# Nanobody design against a dinitrogenase iron-molybdenum cofactor biosynthesis domain-containing protein

Target sequence: MIINSTSFKSITVDGKEYPYDIWIFADGTVKERNRNHEFTLEEFETITKGGPEVLIIGTGQYGVVKISEEVFKAAKEKAIEIIYDKTPEAIKRFNEVQGKKMAAAIHTTC

Starting nanobody, numbered sequentially along the chain: QVKLEESGGGSVQTGGSLRLTCAASGRSIRNYDVGWFRQAPGKEREFVSGISGRDGSTGYADSVKGRFTISRDNAKNTVDLQMNSLKPEDTAIYYCAAWAGRSDISREVYYFYWGQGTQVTVSS

Predicted structure:
Amino acid sequence: MIINSTSFKSITVDGKEYPYDIWIFADGTVKERNRNHEFTLEEFETITKGGPEVLIIGTGQYGVVKISEEVFKAAKEKAIEIIYDKTPEAIKRFNEVQGKKMAAAIHTTC
Amino acid sequence: QVKLEESGGGSVQTGGSLRLTCAASGRSIRNYDVGWFRQAPGKEREFVSGISGRDGSTGYADSVKGRFTISRDNAKNTVDLQMNSLKPEDTAIYYCAAWAGRSDISREVYYFYWGQGTQVTVSS
């Protein structure tokens, strides 16, 4: 799976353009993410159900998504590495990780 | 996976110097936040120094500022802590920690990878 590009309100995965925020589950399923400027423990539990080793969080083009500290605690307990950045950088990190079961939560606006 | 291994610990007299090295294997840590934390007997683990994976900016705990210098060598995949003017209060186990995020380098909660620690003992 390759994340090809992103722009404001848009992300392209395996050649398909999504005009909204997305989740990528550990099984490769792509679903619409509710546009939200907070990444909560509830969202973490939803996106990590497939038991990923790495969770990529794209915090938007300007990095406005805030991630609760309790998410980092829960990730440590489950041995899930969180990698987060502004969405343009986060997709580069997604493509760089190899040999790992991965999930992603990607905010495509601010 | 990233594995971290600390080296350079040992015993030194007050006023002495030591250089700690954090060597990473498994993956390059050039874009990782890397921090040094220490734990003295009977105390909570505390932040010592960190270097940002984003822009290379550095941070220091007030108790070590001016005496300790953190540096990164991407070619060797290492982060060093040069410790000068050592005091008995610096006696602790020193841990290297790393994570791929972009947040407060002083907050232990963010760090995913940890070394096993190296003892630093500063005698009077």

All structures and binding effects described here are computed predictions, not measurements.

## 1. V109D and Y110M

Q: What happens when V109D and Y110M are made together in the nanobody's CDR3?

A: Predicted affinity falls sharply from that of the starting design. Val109 originally packs against the target's Glu69 and Lys73, and Tyr110 against its Phe72, all on one helix. The candidate has no reliable pose. Aspartate may be repelled by Glu69, and methionine gives up an aromatic ring, but the two effects cannot be separated.

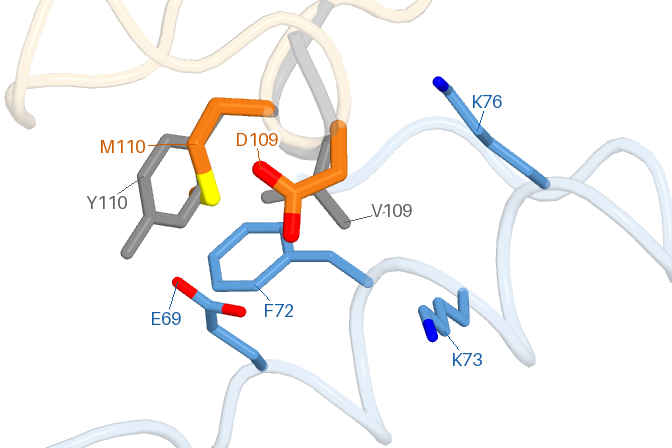
V109D and Y110M overlaid on the earlier pose near target Glu69, Phe72 and Lys73, with old side chains gray, new ones orange and target residues blue. In every panel, a dashed line is a polar contact in that particular model; some don't hold up in repeat predictions, and the text doesn't count them.

## 2. F112L

Q: How does the CDR3 swap F112L fare?

A: It is predicted to bind far worse. The binder's Phe112 rests on the target's Ala79, Ile80 and Glu81, where a loop runs into a strand. With leucine, the complex cannot be modelled with confidence. Leucine is also hydrophobic, so the site probably needs the size or flatness of the ring.

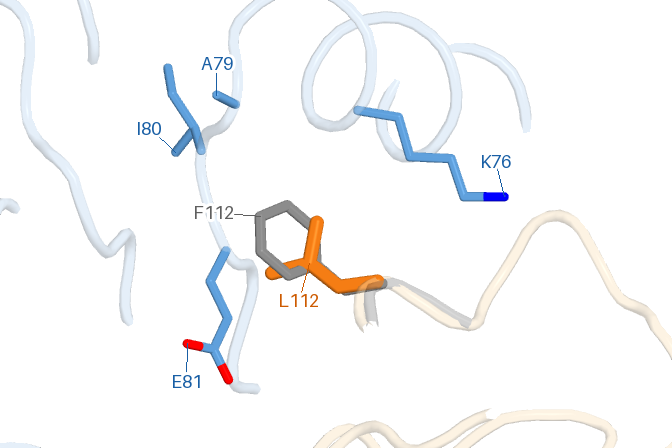
F112L overlaid on the earlier pose, with target Lys76, Ala79, Ile80 and Glu81.

## 3. R27L and R107I

Q: What comes of pairing R27L in CDR1 with R107I in CDR3?

A: The pair is predicted to weaken binding greatly. Arg27 forms a salt bridge with the target's Glu81, and Arg107 another with its Glu69. No dependable pose emerges for the candidate. Leucine and isoleucine offer these carboxylates neither charge nor side-chain hydrogen bonds, a plausible cause, though each swap's share is unknown.

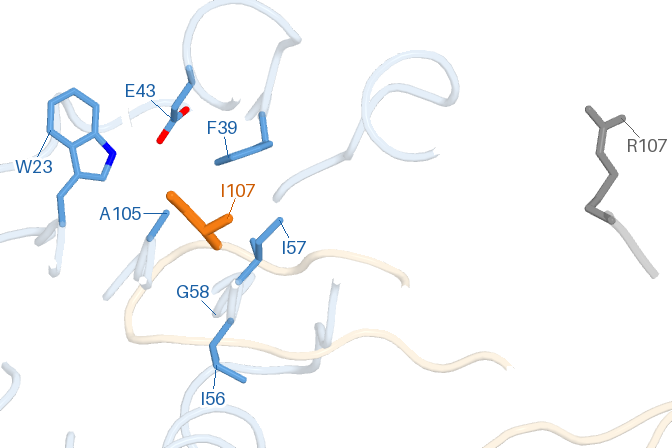
R107I overlaid on the earlier pose, with target residues including Trp23, Phe39, Glu43 and Ile56.

## 4. W99Y

Q: What does W99Y do in CDR3?

A: Predicted affinity rises sharply, and this candidate becomes the best design so far. Trp99 lies against the target's Phe72 and Tyr84, whereas Tyr99 packs only against Tyr84.

Elsewhere, the binder's Tyr32 gains a hydrogen bond to target Glu81. Its Ala100 now bonds backbone to backbone with target Tyr84, and its Ser103 also hydrogen-bonds to that residue, while Arg102 loses its backbone bond there. The smaller ring may let CDR3 settle more closely along the target's strand.

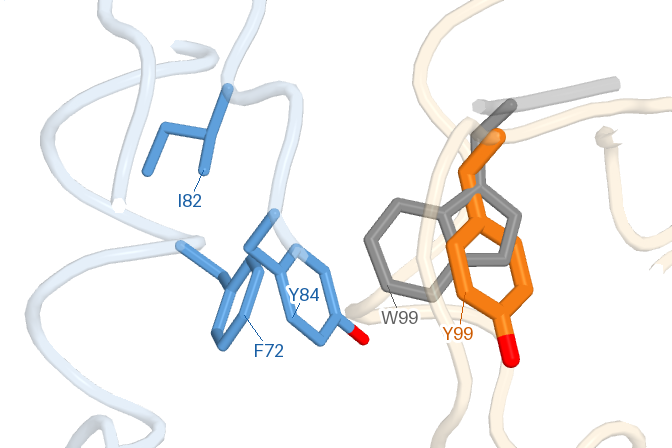
W99Y with target Phe72, Ile82 and Tyr84.

## 5. R102Y and F112V

Q: With Tyr99 in place, how do the CDR3 swaps R102Y and F112V fare?

A: The candidate is predicted to bind much worse than the best design so far. Beforehand, Arg102 only grazes the target's Tyr84, while Phe112 packs against its Lys76, Ala79, Ile80 and Glu81. Afterwards the pose is uncertain. The earlier leucine result makes valine the likelier culprit, but neither swap is isolated here.

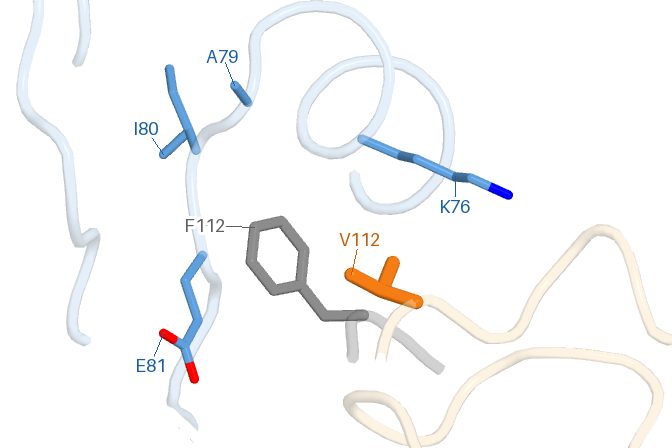
F112V with target Lys76, Ala79, Ile80 and Glu81.

## 6. Y110P

Q: What is the effect of Y110P in CDR3?

A: It is predicted to be strongly deleterious. In the best design so far, Tyr110 packs against the target's Glu69 and Phe72 and hydrogen-bonds to Glu69. The proline candidate yields no trustworthy pose. Proline removes both ring and hydroxyl and constrains the backbone, any of which could unsettle the loop.

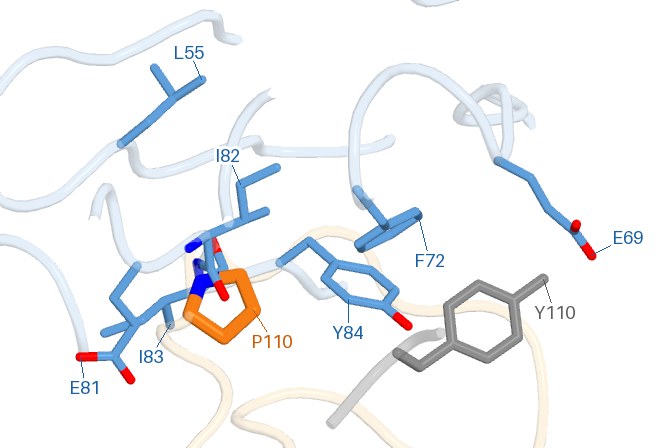
Y110P overlaid on the earlier pose, with target residues including Glu69, Phe72 and Tyr84.

## 7. S103G and R107Q

Q: How does CDR3 respond to S103G with R107Q?

A: Predicted affinity drops steeply. Ser103's hydrogen bond to the target's Tyr84 gives way to a backbone bond from Gly103. Arg107's salt bridge to target Glu69 disappears, and Gln107 finds no lasting partner. The binder's Arg102 gains packing and a salt bridge with target Asp85, apparently too little to compensate. The lost Glu69 contact, glycine's flexibility or both could be responsible.

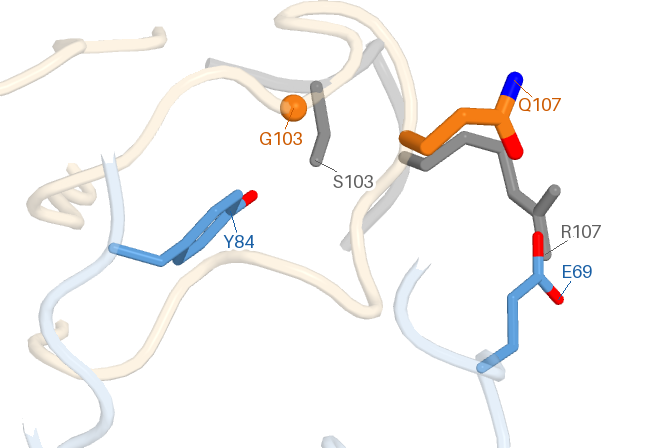
S103G and R107Q with target Glu69 and Tyr84.

## 8. R54I and Y99D

Q: What follows from R54I in CDR2 together with Y99D in CDR3?

A: These swaps are predicted to weaken binding severely. Arg54 has a salt bridge with the target's Asp85 and Tyr99 packs against its Tyr84, but neither replacement keeps a stable contact.

The binder also loses the links from Arg27 and Tyr32 to target Glu81, and from Ala100 to target Ile83. Its Arg102 picks up a backbone bond to Tyr84 and a salt bridge to Asp85, but sits near the target's like-charged Arg93. Such widespread changes suggest a shifted grip on the strand.

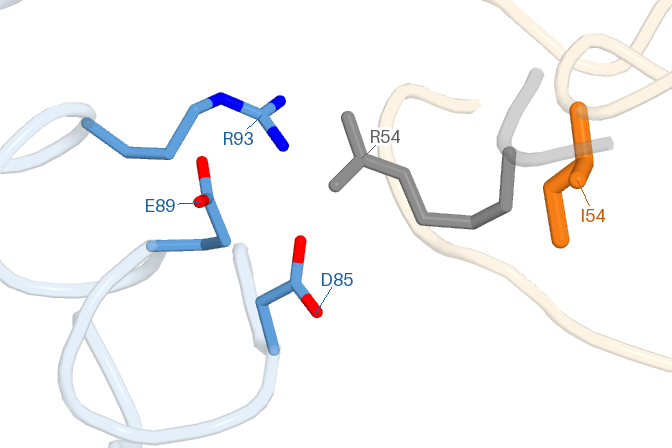
R54I with target Asp85, Glu89 and Arg93.

## 9. G101R and Y110W

Q: What do G101R and Y110W do in CDR3?

A: Together they are predicted to be highly deleterious. Gly101 only brushes the target's Tyr84, while Tyr110 engages its Glu69 and Phe72. The candidate cannot be placed reliably. Both replacements add bulk, so crowding is possible, and tryptophan also lacks the hydroxyl that can bond to Glu69.

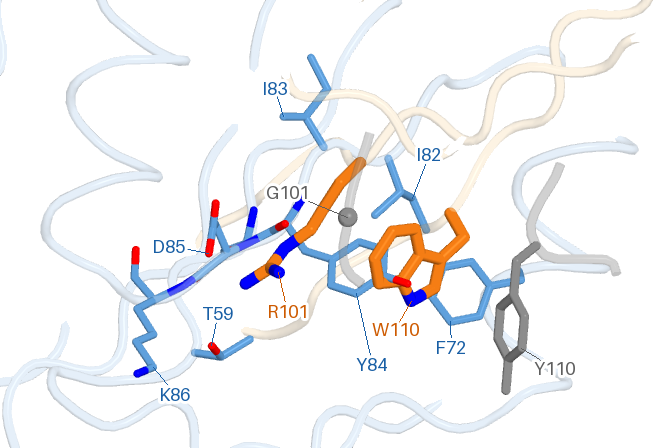
G101R and Y110W overlaid on the earlier pose, with target residues including Phe72, Ile83, Tyr84 and Asp85.

## 10. Y111Q

Q: How does Y111Q in CDR3 compare with the best design so far?

A: It is predicted to bind far worse. Tyr111 hydrogen-bonds through its backbone to the target's Lys76, and the glutamine candidate has no well-defined pose. Glutamine could make the same backbone bond, so the contacts do not explain the result. The ring may help hold CDR3 in shape.

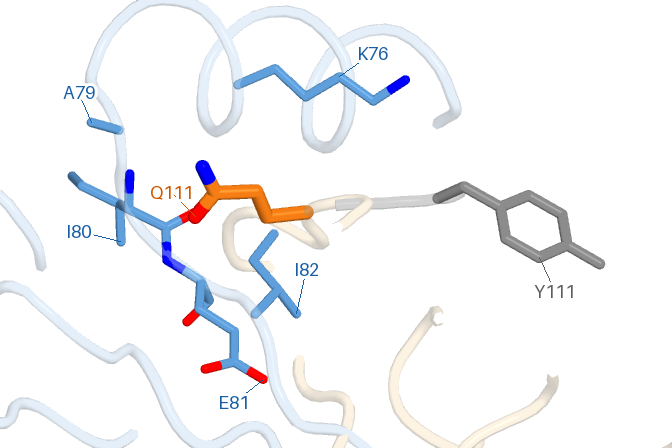
Y111Q overlaid on the earlier pose, with target residues including Lys76, Ala79 and Glu81.

## 11. S103R and F112L

Q: What happens when S103R accompanies F112L in CDR3?

A: Predicted affinity falls a long way. Ser103 normally hydrogen-bonds to the target's Tyr84, and Phe112 covers its Lys76 and Ala79 to Glu81. No credible pose results from the swaps. F112L alone has a similar effect on the starting design, so this says little about arginine at 103.

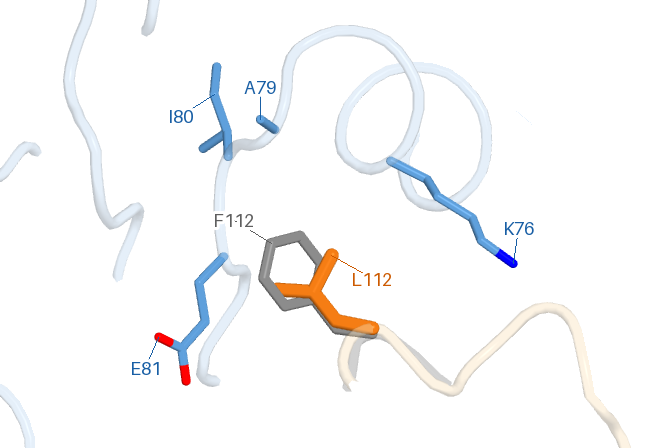
F112L with target Lys76, Ala79, Ile80 and Glu81.

## 12. V109F

Q: What does the CDR3 swap V109F bring?

A: It is predicted to weaken binding markedly. Val109 packs against the target's Glu69 and Lys73 and makes a backbone hydrogen bond to its Lys76. With phenylalanine, the binder's placement is uncertain. A compact side chain seems to suit this spot on the helix, and a ring may be too large.

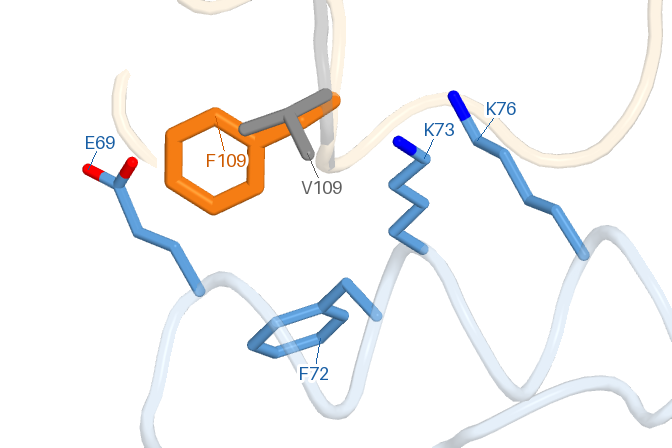
V109F with target Glu69, Phe72, Lys73 and Lys76.

## 13. Y99F and R102F

Q: How do Y99F and R102F fare together in CDR3?

A: The candidate is predicted to bind worse. Where Tyr99 packs against the target's Tyr84, Phe99 makes only slight contact. Phe102 trades arginine's glancing touch on Tyr84 for packing against target Asp85. The binder's Ser103 gains a backbone bond to Tyr84, while its framework Gln1 loses contact with target Lys100. Looser packing at 99 may outweigh the gains, though the swaps are not tested separately.

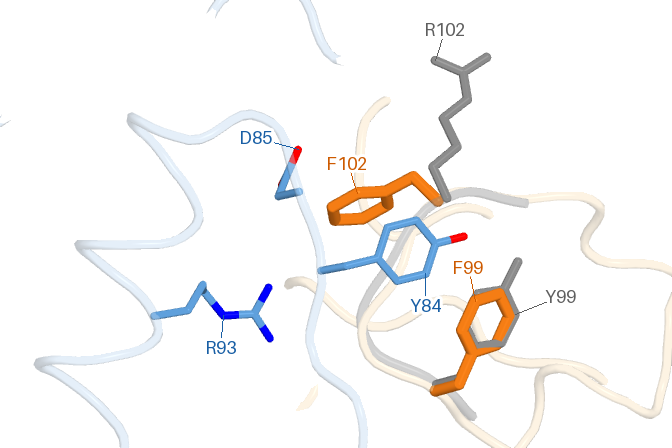
Y99F and R102F with target Tyr84, Asp85 and Arg93.

## 14. S103F

Q: What is the effect of S103F in CDR3?

A: Predicted affinity falls substantially. Ser103 hydrogen-bonds to the target's Tyr84, whereas Phe103 packs against its Phe72 and Tyr84. The new aromatic contacts apparently do not repay the lost bond or the cost of fitting a larger residue.

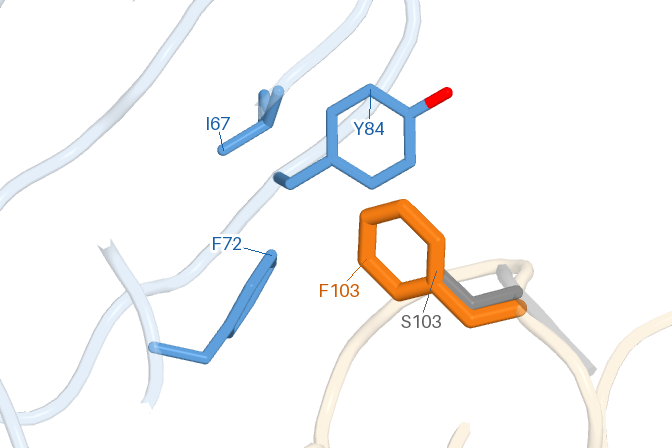
S103F with target Ile67, Phe72 and Tyr84.

## 15. F112K

Q: How does F112K in CDR3 fare?

A: The swap is predicted to be very deleterious. Phe112's packing against the target's Lys76, Ala79, Ile80 and Glu81 gives way to an unreliable pose. Lysine might pair with Glu81, but it would also bring positive charge near Lys76. Like leucine and valine, it lacks the flat ring this patch seems to favor.

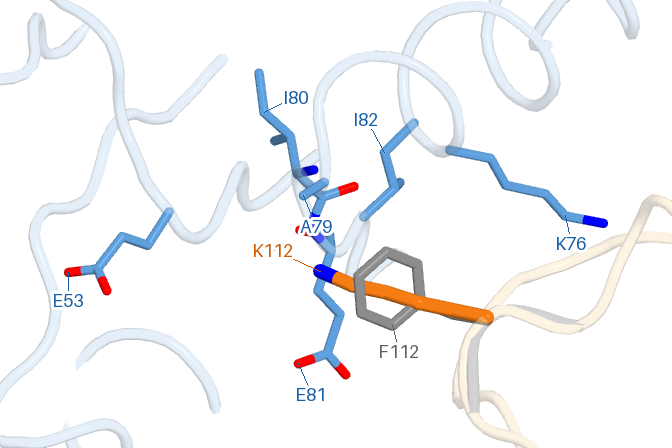
F112K overlaid on the earlier pose, with target residues including Lys76, Ala79, Ile80 and Glu81.

## 16. R102Y and R107N

Q: What comes of combining R102Y and R107N in CDR3?

A: The pair is predicted to strengthen binding, and both swaps are kept. Arg102 hardly contacts the target's Tyr84, but Tyr102 packs against Tyr84 and Asp85, makes a backbone bond to Tyr84 and hydrogen-bonds to Thr59 in a target loop. Asn107 replaces the salt bridge to target Glu69 with a hydrogen bond, keeping a link that glutamine loses in candidate 7.

The binder's Ser103 adds a backbone bond to Tyr84, while Tyr99 no longer packs there. Tyr102's contacts are a plausible source of the gain, but neither swap can be credited alone. This outcome also supports F112V as the problem in candidate 5.

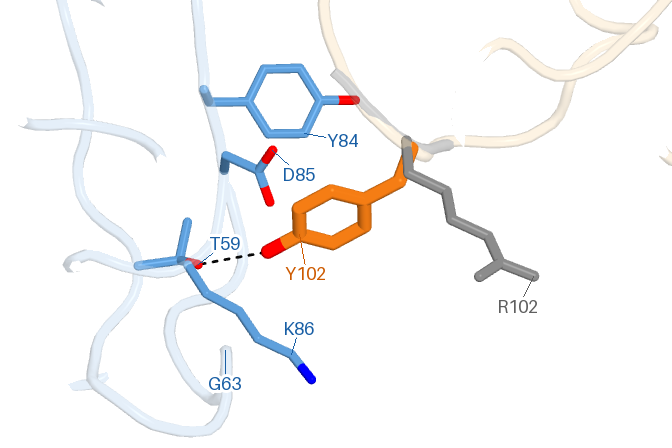
R102Y with target Thr59, Gly63, Tyr84, Asp85 and Lys86.

## The resulting design

The best design overall carries W99Y, R102Y and R107N. It is predicted to bind far better than the starting nanobody, with a confidently modelled interface.

Final sequence: QVKLEESGGGSVQTGGSLRLTCAASGRSIRNYDVGWFRQAPGKEREFVSGISGRDGSTGYADSVKGRFTISRDNAKNTVDLQMNSLKPEDTAIYYCAAYAGYSDISNEVYYFYWGQGTQVTVSS

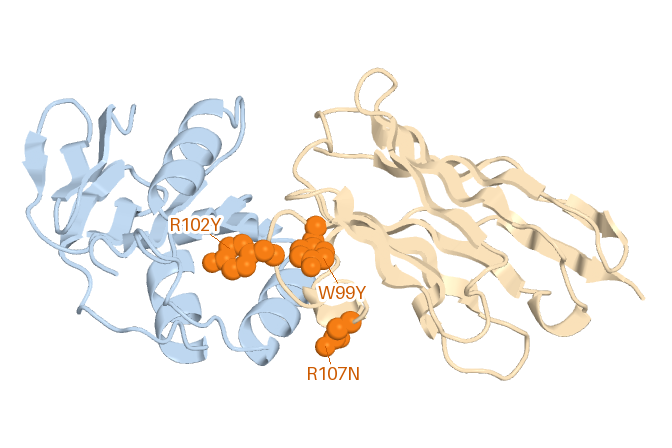
The whole final complex, with the target pale blue, the binder pale orange and the side chains changed by W99Y, R102Y and R107N as orange spheres.

## What this target wants

The predictions favor a CDR3 that spans the target's helix from Glu69 to Lys76 and its strand from Glu81 to Asp85.

Along the strand, they favor tyrosine over tryptophan at binder position 99, Ala100 pairing with the target's backbone, and a small polar serine at 103. Tyr102 reaches the target's Tyr84, Asp85 and Thr59, although its benefit appears only alongside Asn107. The binder's Arg27, Tyr32 and Tyr113 supply polar partners for target Glu81.

Along the helix, they favor a residue at 107 that bonds to target Glu69, a compact valine at 109 and tyrosines at 110 and 111. The backbones of binder residues 108, 109 and 111 hold target Lys76. Between helix and strand, position 112 appears to need its aromatic ring, since every replacement tried gives much weaker predicted binding.

The predictions argue against bulky rings at 103 or 109, proline at 110, glutamine at 111, and aliphatic or charged residues at 112. Less certainly, because the evidence comes from paired swaps, they discourage leaving the target's Glu69, Glu81 or Asp85 with fewer polar partners.